# How a three-helix minibinder meets a tapeworm fatty acid-binding protein

## The starting design and how it sits

The target is fatty acid-binding protein homolog 1 from Diphyllobothriidae, a family of tapeworms; proteins of this family carry lipids inside cells. The sequence used here may be one domain of it.

All the structures and binding outcomes described here are computed predictions; none has been measured.

Target sequence: MEIVLACSVGSQFPFTRSLSLSLNMEAFLGSWKLTDGGNLEPMVNRLGSNVPVKKVEEVLNAPMTIERDGNGYSMHADSSVMKYEYKFKLGEEFQHATLSGQQIKSLITLERNTLKQVDYAEKPITIESVVEGNKLTMTVRMEDLVAVRHYTKV

The binder is an 83-residue helical minibinder, and it is the first parent, the design on which changes are tried.

Starting binder sequence: MSEEEERRRLRELAEEIARLIEEKKDEAESLEDLLDLRWLAKVKIAQFAVKHGIDYDRALRAMEARLAPVERRIRRLERRRRR

This is the structural model for those sequences.
């Protein structure tokens, strides 16, 4: 249930109940460049010794694009190493290929103003993103490891 | 998807993987280069499998012949590293 936003002093325009889910997702659409961010190397190392950490980091540090795609969305990162993408609908589990070469299930939801992704890997990963203006803050969690990454809209 | 359509998709994948390996074989000289190549191939196999609704384990097994030369070079270089 969304909170009614009240019109301020002198209220000629009462604020009504807040916006739909699709309007909140609008803030996340676009291309985002990493401007400052926690090192993902500890998480990549903990996922296993069989992945090339620097190559994986290059893909994960590439500009990230979120777009509408039919009645859902796509996320893609286009690095010189590879093009990495997956498609999803909010609230619906989907499968995608990880950068470790595995197929996992994931769920992406929008909870108020937080875009939350859960990757159901052997070591579960959560990714929570919040947008304020042209800045996106992404928090990645795996077990006791946490990385906070900051993006600017391009 | 019919079995015939899946076979066609897997042949398409095999050609893509063969092309990737051919493009990189002269550049992939170190153990690290070969490990990177194997990793990239496996990610592309997984992406293809998801894209076309093919069982990942089946797709990976279908590509074993394409990956075998790379795996053999990796094993050879791993043995040399011990010397």
């Amino acid at each position: 249930m969304e909170i009614v936003l009240a019109c301020s002093v002198g209220s000629q325009f009462p604020f009504t109940r807040s916006l739909s889910l699709s309007l909140n997702m609008e803030a996340f659409l676009g291309s985002w460049k990493l401007t400052d961010g926690g090192n993902l190397e500890p998480m990549v190392n903990r996922l296993g010794s069989n992945v090339p950490v620097k190559k994986v980091e290059e893909v994960l540090n590439a500009p990230m694009t979120i777009e509408r795609d039919g009645n859902g969305y796509s996320m893609h990162a286009d690095s010189s190493v590879m093009k990495y993408e997956y498609k999803f609908k909010l609230g619906e589990e989907f499968q995608h290929a990880t950068l470790s070469g595995q197929q996992i299930k994931s769920l992406i939801t929008l909870e108020r103003n937080t875009l939350k992704q859960v990757d159901y890997a052997e070591k579960p990963i959560t990714i929570e993103s919040v947008v304020e203006g042209n800045k996106l803050t992404m928090t990645v969690r795996m077990e006791d490891l946490v990385a906070v990454r900051h993006y600017t809209k391009v | 998807m019919s079995e015939e359509e899946e076979r066609r998709r897997l042949r398409e994948l095999a050609e893509e993987i063969a092309r990737l390996i051919e493009e990189k074989k002269d550049e992939a000289e170190s153990l690290e280069d070969l490990l990177d190549l194997r990793w990239l191939a496996k990610v592309k196999i997984a992406q293809f499998a998801v894209k076309h609704g093919i069982d990942y384990d089946r797709a990976l097994r279908a590509m074993e012949a394409r990956l075998a030369p790379v795996e053999r070079r990796i094993r050879r270089l791993e043995r040399r590293r011990r010397r």

In the model, helix 2 of the binder does most of the work. Near its start, Asp36 rests against the target's Pro52 and Lys55. One turn on, Trp39 covers the target's Pro52, Lys55, Val56 and Val81, and its side chain hydrogen-bonds to the backbone of the target's Leu99. Leu40 meets the target's Met82, and Val43 sits against Met82 and Leu99. Further along, Gln47 contacts the target's Ala97, and Val50 reaches its His96 and Gln103. Helix 3 adds one contact: the side chain of Tyr56 hydrogen-bonds to the backbone of the target's Gly101. Helix 1 has no lasting contact with the target.

## The nonpolar face of helix 2

The first mutant carries two replacements, Leu40Trp and Val43Trp. It is predicted to be strongly deleterious, so the parent stays. Leu40 and Val43 both touch the target's Met82, and Val43 also touches Leu99. With two tryptophans there, the model no longer places the binder reliably. A likely reason is size: two much larger side chains need room that this contact may not have.

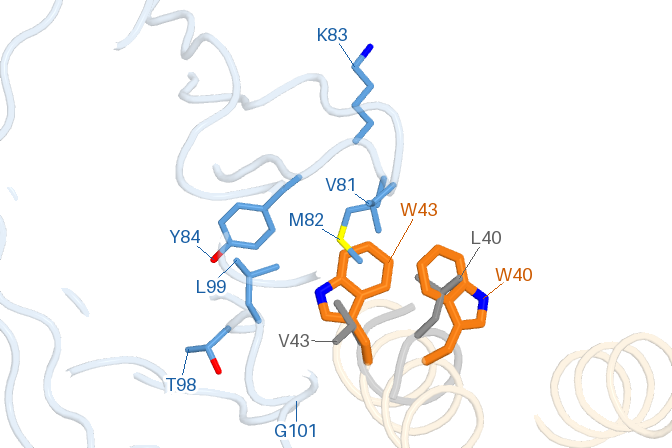
Close-up of Leu40Trp and Val43Trp near the target's Val81, Met82 and Leu99, with the old side chains gray, the new ones orange and the target's residues blue. Here and below, any dashes link polar atoms that lie close in one sampled model; the text counts only contacts that most of the models share.

The second mutant combines Trp39Leu with Val43Gln. It is a far poorer predicted binder, and the parent is kept. Trp39 has the broadest contact in the design, and leucine offers neither its aromatic surface nor its hydrogen bond to the backbone of the target's Leu99. Glutamine also puts a polar group where valine met Met82 and Leu99. Either change could be to blame, and the pair does not separate them.

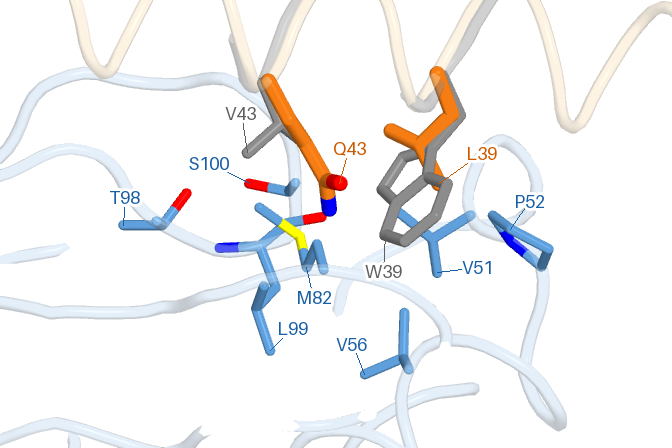
Close-up of Trp39Leu and Val43Gln, laid onto the parent's pose, near the target's Pro52, Val56, Met82 and Leu99.

The third mutant makes three replacements along the helix: Asp36Asn, Gln47Leu and Val50Phe. It is expected to be a much weaker binder, and the parent does not change. These positions touch the target's Pro52 and Lys55, its Ala97, and its His96 and Gln103 in turn, and the model holds none of those contacts dependably in the mutant. Asparagine gives up a negative charge beside Lys55, while phenylalanine is much bulkier than valine. Either may contribute, but the combination cannot say which matters.

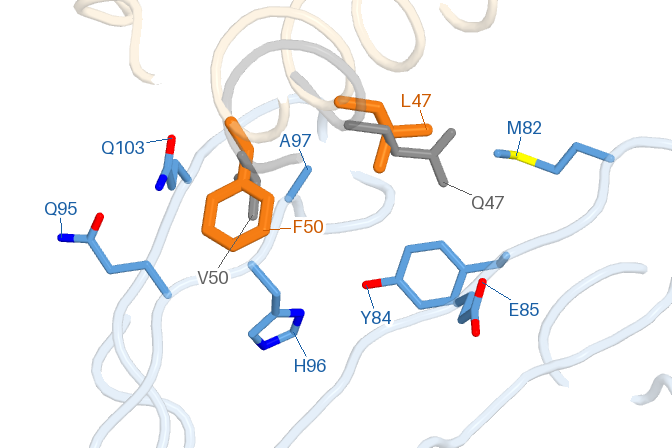
Close-up of Gln47Leu and Val50Phe near the target's Tyr84, His96, Ala97 and Gln103.

The fourth mutant pairs Leu40Phe with Ala46Lys. The prediction is again strongly deleterious, and the parent carries on. Leu40 sits on the target's Met82, while Ala46 only grazes Ala97 and Gly101. Lysine is long and charged where alanine is small and nonpolar, so crowding at position 46 is a reasonable suspicion. Phenylalanine at position 40 may share the blame.

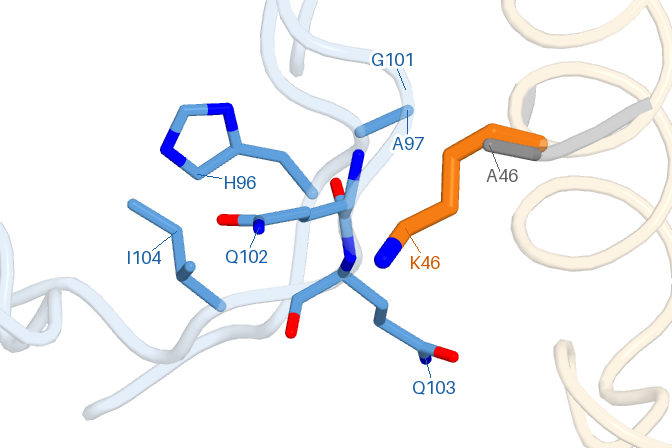
Close-up of Ala46Lys, laid onto the parent's pose, near the target's Ala97, Gly101 and Gln103.

The fifth mutant carries Trp39Phe and Val43Ala. It is predicted to bind far more weakly than the parent, which remains in place. Phenylalanine keeps an aromatic ring at position 39 but is smaller than tryptophan and cannot make its side-chain hydrogen bond to the target's Leu99. Alanine leaves less nonpolar surface facing Met82 and Leu99. The result suggests that an aromatic ring alone may not be enough at position 39, although the alanine clouds that reading.

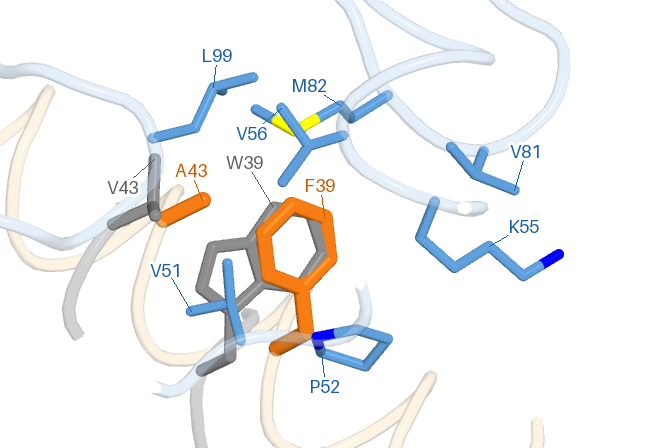
Close-up of Trp39Phe and Val43Ala near the target's Pro52, Val56, Met82 and Leu99.

The sixth mutant has a single replacement, Trp39Val. It is predicted to be strongly deleterious, and the parent stands. Here nothing else has changed, so the loss belongs to position 39. Valine is nonpolar but small, and it cannot hydrogen-bond through its side chain. It probably cannot replace the wide contact that tryptophan makes with the target's Pro52, Lys55, Val56 and Val81.

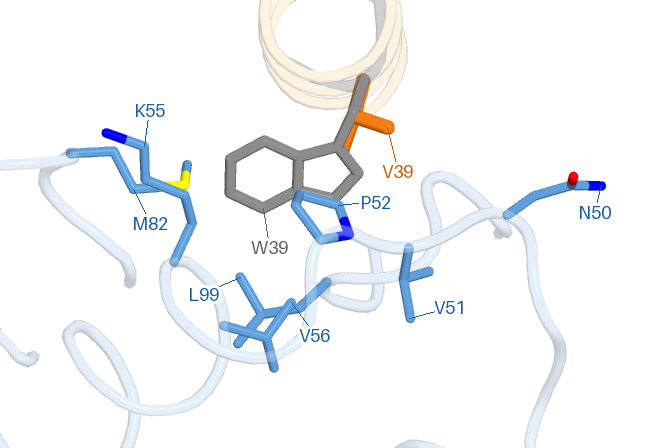
Close-up of Trp39Val, laid onto the parent's pose, near the target's Pro52, Lys55, Val56 and Leu99.

The seventh mutant combines Leu40Gln, Lys42Arg and Gln47Leu. It is a far poorer predicted binder, so the parent is unchanged. Lys42 makes only a slight contact with the target's Gly101, and arginine keeps its positive charge. Leu40Gln looks the more disruptive change, since it sets a polar side chain against the target's Met82. That remains an inference, because all three replacements arrive together.

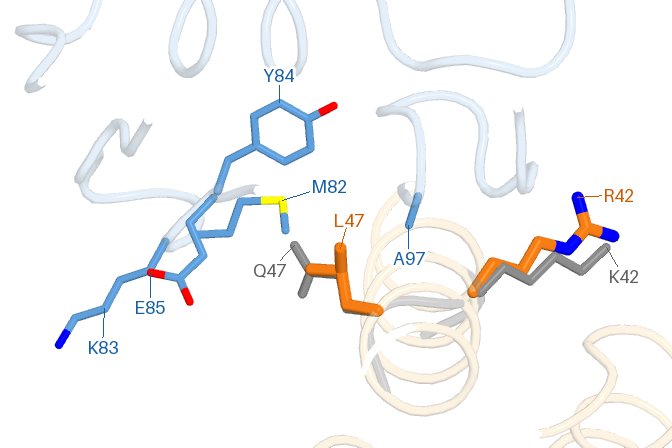
Close-up of Lys42Arg and Gln47Leu, laid onto the parent's pose, near the target's Met82, Tyr84 and Ala97.

## Positions 36 and 47 on helix 2

The next mutant carries Asp36Val and Gln47Met. It is predicted to be beneficial, and it becomes the new parent. Val36 keeps the contacts that Asp36 had with the target's Pro52 and Lys55. Met47 still touches Ala97 and now reaches Tyr84 as well. Both new side chains are nonpolar, which may suit the target's Pro52 at one site and its Ala97 and Tyr84 at the other. How much each replacement contributes is not resolved.

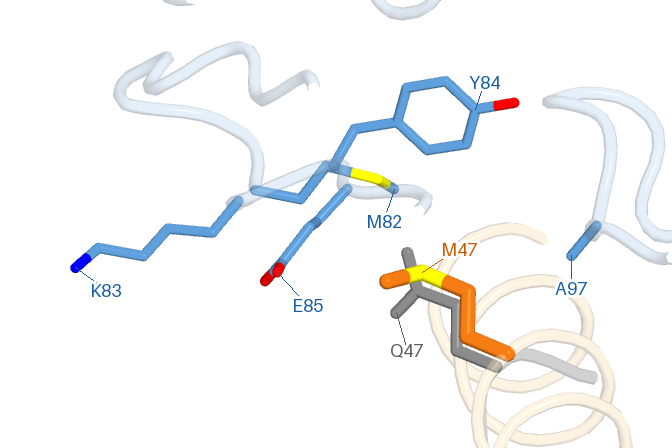
Close-up of Gln47Met near the target's Tyr84 and Ala97.

## Charged positions around the contact

Building on that parent, the next mutant makes Glu15Arg in helix 1 and Lys51Arg near the end of helix 2. It is predicted to be neutral, and the parent is retained. Neither position has a lasting contact with the target before or after. Glu15Arg reverses a charge and Lys51Arg preserves one, yet neither brings a new contact, which fits the flat result.

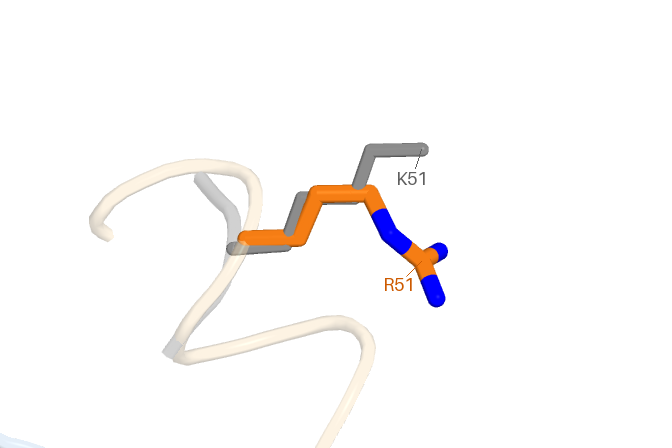
Close-up of Lys51Arg, with no target residue near enough to be drawn.

The mutant after it tests Lys51Arg alone. Its predicted binding is about the same as the parent's, which stays. Arginine at position 51 gains no steady contact of its own. Elsewhere, Leu40 picks up a contact with the target's Val81, but this does not shift the prediction noticeably.

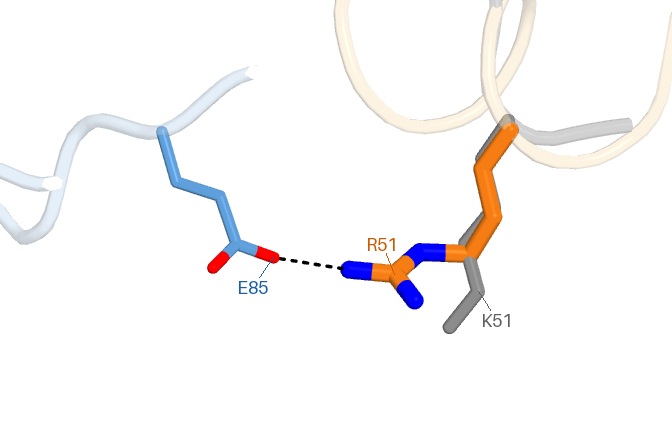
Close-up of Lys51Arg near the target's Glu85.

Next comes Glu23Ala in helix 1, again a lone replacement. The prediction is neutral, and the parent is kept. Position 23 does not touch the target with either side chain. Tyr56, in helix 3, loses a contact with the target's Gln103, though the overall prediction barely registers it.

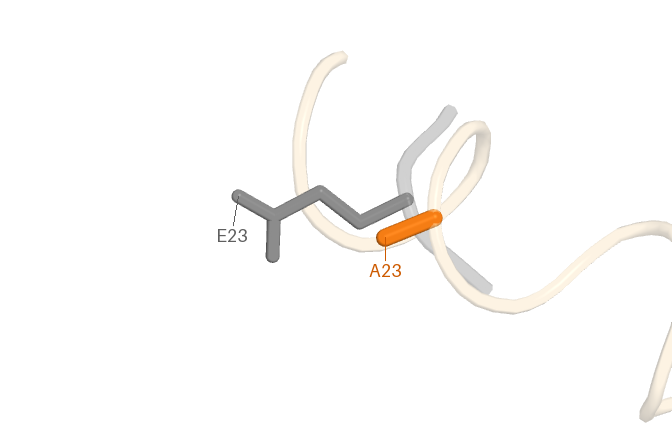
Close-up of Glu23Ala, with no target residue near enough to be drawn.

## Position 56 on helix 3

Attention moves to helix 3 with Tyr56His, tried alone. It is a better predicted binder, and it becomes the parent. In the previous parent, Tyr56 hydrogen-bonds to the backbone of the target's Gly101 and touches Gln103. His56 keeps both interactions and adds contact with Gln102, while the backbone of the binder's Ala46 gains a hydrogen bond to Gln103. Histidine is smaller than tyrosine but still polar and aromatic, which may suit this polar stretch of the target.

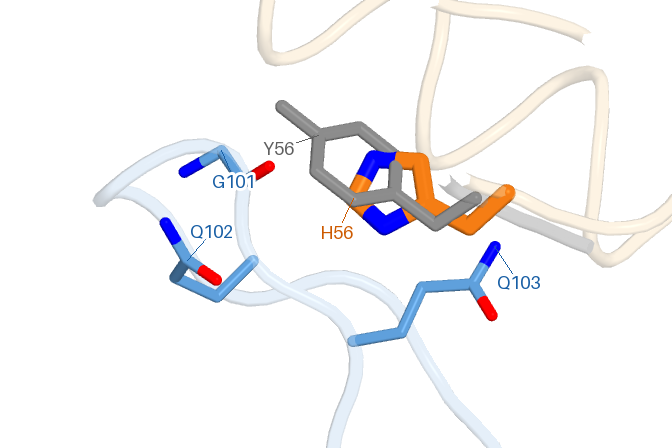
Close-up of Tyr56His near the target's Gly101, Gln102 and Gln103.

The following mutant carries His56Asp together with Leu35Phe and Lys42Phe on helix 2. It is predicted to be strongly deleterious, and the histidine parent remains. Aspartate is shorter than histidine and usually negatively charged, so it may not keep the contacts with the target's Gly101, Gln102 and Gln103. Two added phenylalanines could also disturb the fit, and the model no longer gives a dependable placement from which to judge.

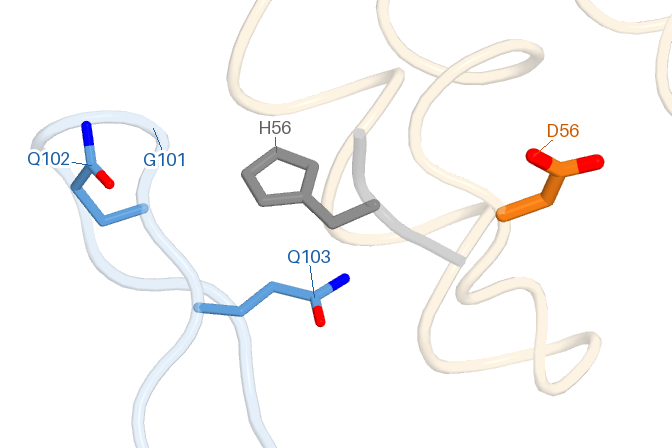
Close-up of His56Asp, laid onto the parent's pose, near the target's Gly101, Gln102 and Gln103.

## The middle of helix 2

Back on helix 2, a mutant combines Val43Lys, Ala46His and Met47Ile. It is expected to be a far weaker binder, and the parent holds. Val43 faces the target's Met82 and Leu99, so a charged lysine is a poor chemical match there. Ala46 lies against Ala97 and Gly101, where histidine is much larger. Met47Ile is the milder change, but its own effect cannot be read from this mutant.

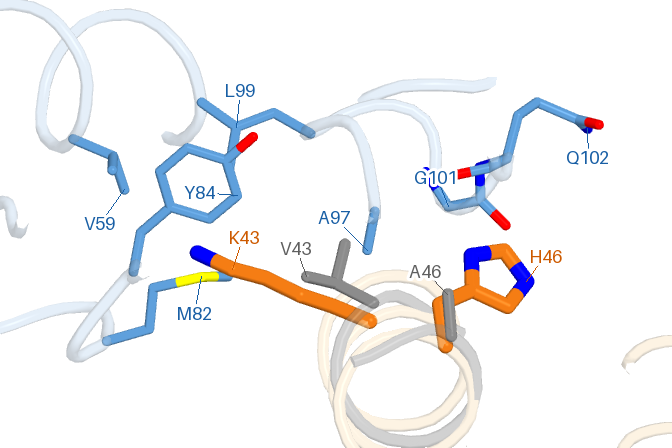
Close-up of Val43Lys and Ala46His, laid onto the parent's pose, near the target's Met82, Ala97, Leu99 and Gly101.

## Position 56 again, and the outer helices

The next mutant makes Glu6Val in helix 1, and His56Gln and Leu77Ala in helix 3. Its prediction is neutral, so the parent stays as it is. Positions 6 and 77 have no lasting contact with the target. Gln56 hydrogen-bonds to the backbone of both Gly101 and Gln103, but it loses the contact with Gln102, and the backbone hydrogen bond from the binder's Ala46 to Gln103 disappears. These gains and losses may roughly cancel.

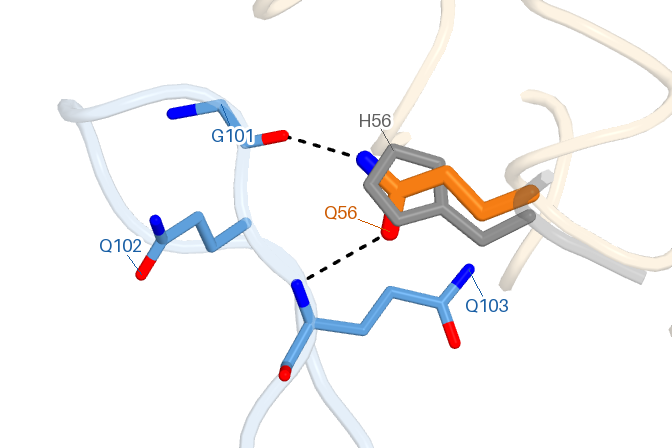
Close-up of His56Gln near the target's Gly101, Gln102 and Gln103.

Then come Arg19Glu in helix 1, Lys51Arg in helix 2 and Leu60Lys in helix 3, made together. The mutant is predicted to be beneficial and becomes the parent. The contacts do not readily explain why. Positions 19 and 60 still have no steady contact with the target, and Arg51 only brushes the target's Glu85, an oppositely charged residue. His56 even loses its hydrogen bond to the backbone of Gly101. Since Lys51Arg alone was neutral on an earlier parent, the gain cannot be assigned to it.

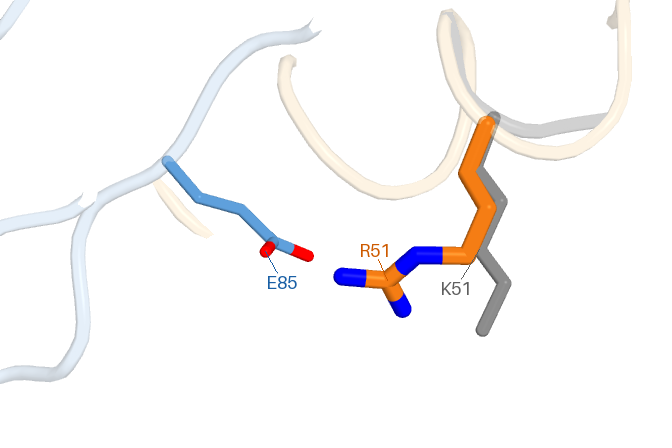
Close-up of Lys51Arg near the target's Glu85.

## Fine changes along helix 2

On this parent, a mutant pairs Glu15Arg with Leu40Met. It is predicted to bind about as well as the parent, which is retained. Position 15 remains clear of the target. Met40 keeps the contact with the target's Met82 but gives up the one with Val81. Methionine is flexible and nonpolar, close to leucine in character, which may be why the swap is tolerated.

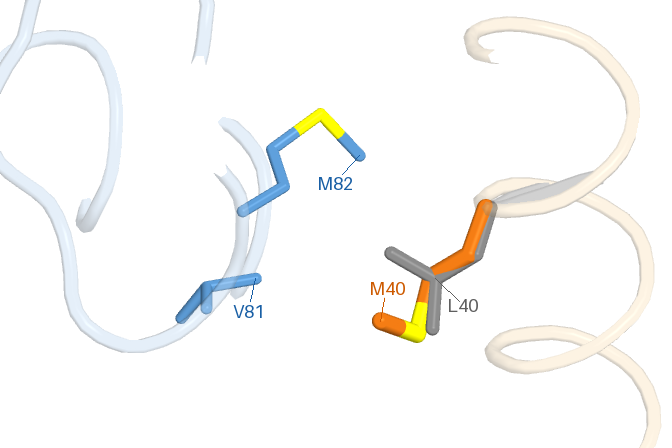
Close-up of Leu40Met near the target's Val81 and Met82.

A further mutant carries Lys42Met and Ala49Asn. It is a poorer predicted binder, and the parent is not replaced. The edited positions keep their slight contacts, position 42 with the target's Gly101 and position 49 with its Gln103. The losses fall on their neighbors: Ala46 gives up its contact with Ala97 and its backbone hydrogen bond to Gln103, and His56 no longer touches Gln102. Those losses may account for the drop, but which replacement causes them is unclear.

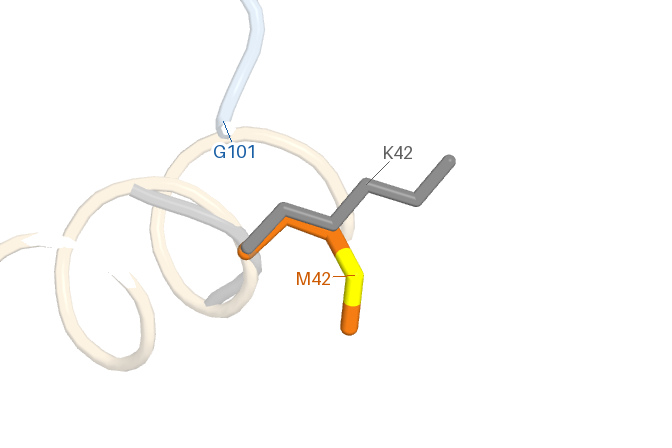
Close-up of Lys42Met near the target's Gly101.

## The final complex

The best design overall is the parent that entered with Arg19Glu, Lys51Arg and Leu60Lys. It also carries Asp36Val, Gln47Met and Tyr56His, and it is a far stronger predicted binder than the starting design.

Final binder sequence: MSEEEERRRLRELAEEIAELIEEKKDEAESLEDLLVLRWLAKVKIAMFAVRHGIDHDRAKRAMEARLAPVERRIRRLERRRRR

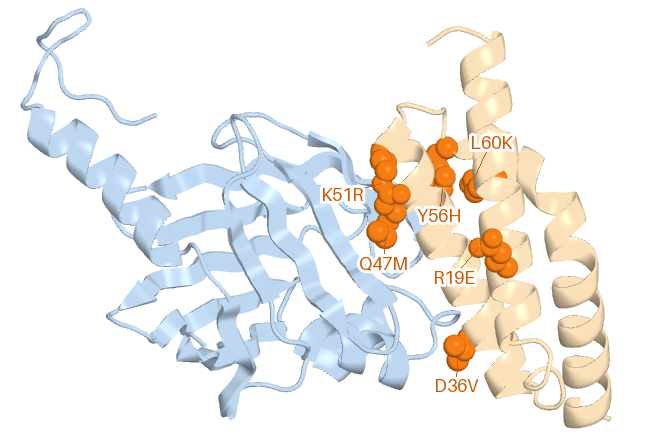
The whole final complex, with the target pale blue, the binder pale orange and the side chains that differ from the start shown as orange spheres.

## What this target wants from a binder

The predictions favor a mostly nonpolar face on helix 2, anchored by tryptophan at position 39. In the final model Trp39 covers the target's Val51, Pro52, Lys55, Val56, Val81 and Met82 and keeps its hydrogen bond to the backbone of Leu99. Valine fails there on its own; leucine and phenylalanine fail in company with changes at position 43.

Position 40 appears to need a flexible, nonpolar side chain of medium size against Val81 and Met82. Leucine serves, and methionine is tolerated, while mutants with tryptophan, phenylalanine or glutamine do far worse, always with other changes present. Valine is the safest choice at position 43, facing Met82 and Leu99: every mutant with tryptophan, glutamine, alanine or lysine there is much weaker, though none tests the position alone.

Position 46 favors a small residue. Alanine fits beside Ala97 and Gly101, and both mutants that enlarge it, with lysine or histidine, fail alongside other edits. Valine at position 36 and methionine at 47 arrive together in a better design, so their separate worth is open. Leucine and isoleucine at position 47 appear only in failing combinations. Valine at position 50 is best left in place, with the same caution about its one failed alternative, phenylalanine.

On helix 3, position 56 wants a polar side chain that can reach Gly101, Gln102 and Gln103. Histidine improves on tyrosine by itself, and glutamine appears tolerable; aspartate is a risk, though tested only beside two other changes. Positions away from the contact mostly tolerate change, but the gain from the combined edits at 19, 51 and 60 shows that the predictions can respond to changes that the visible contacts do not explain.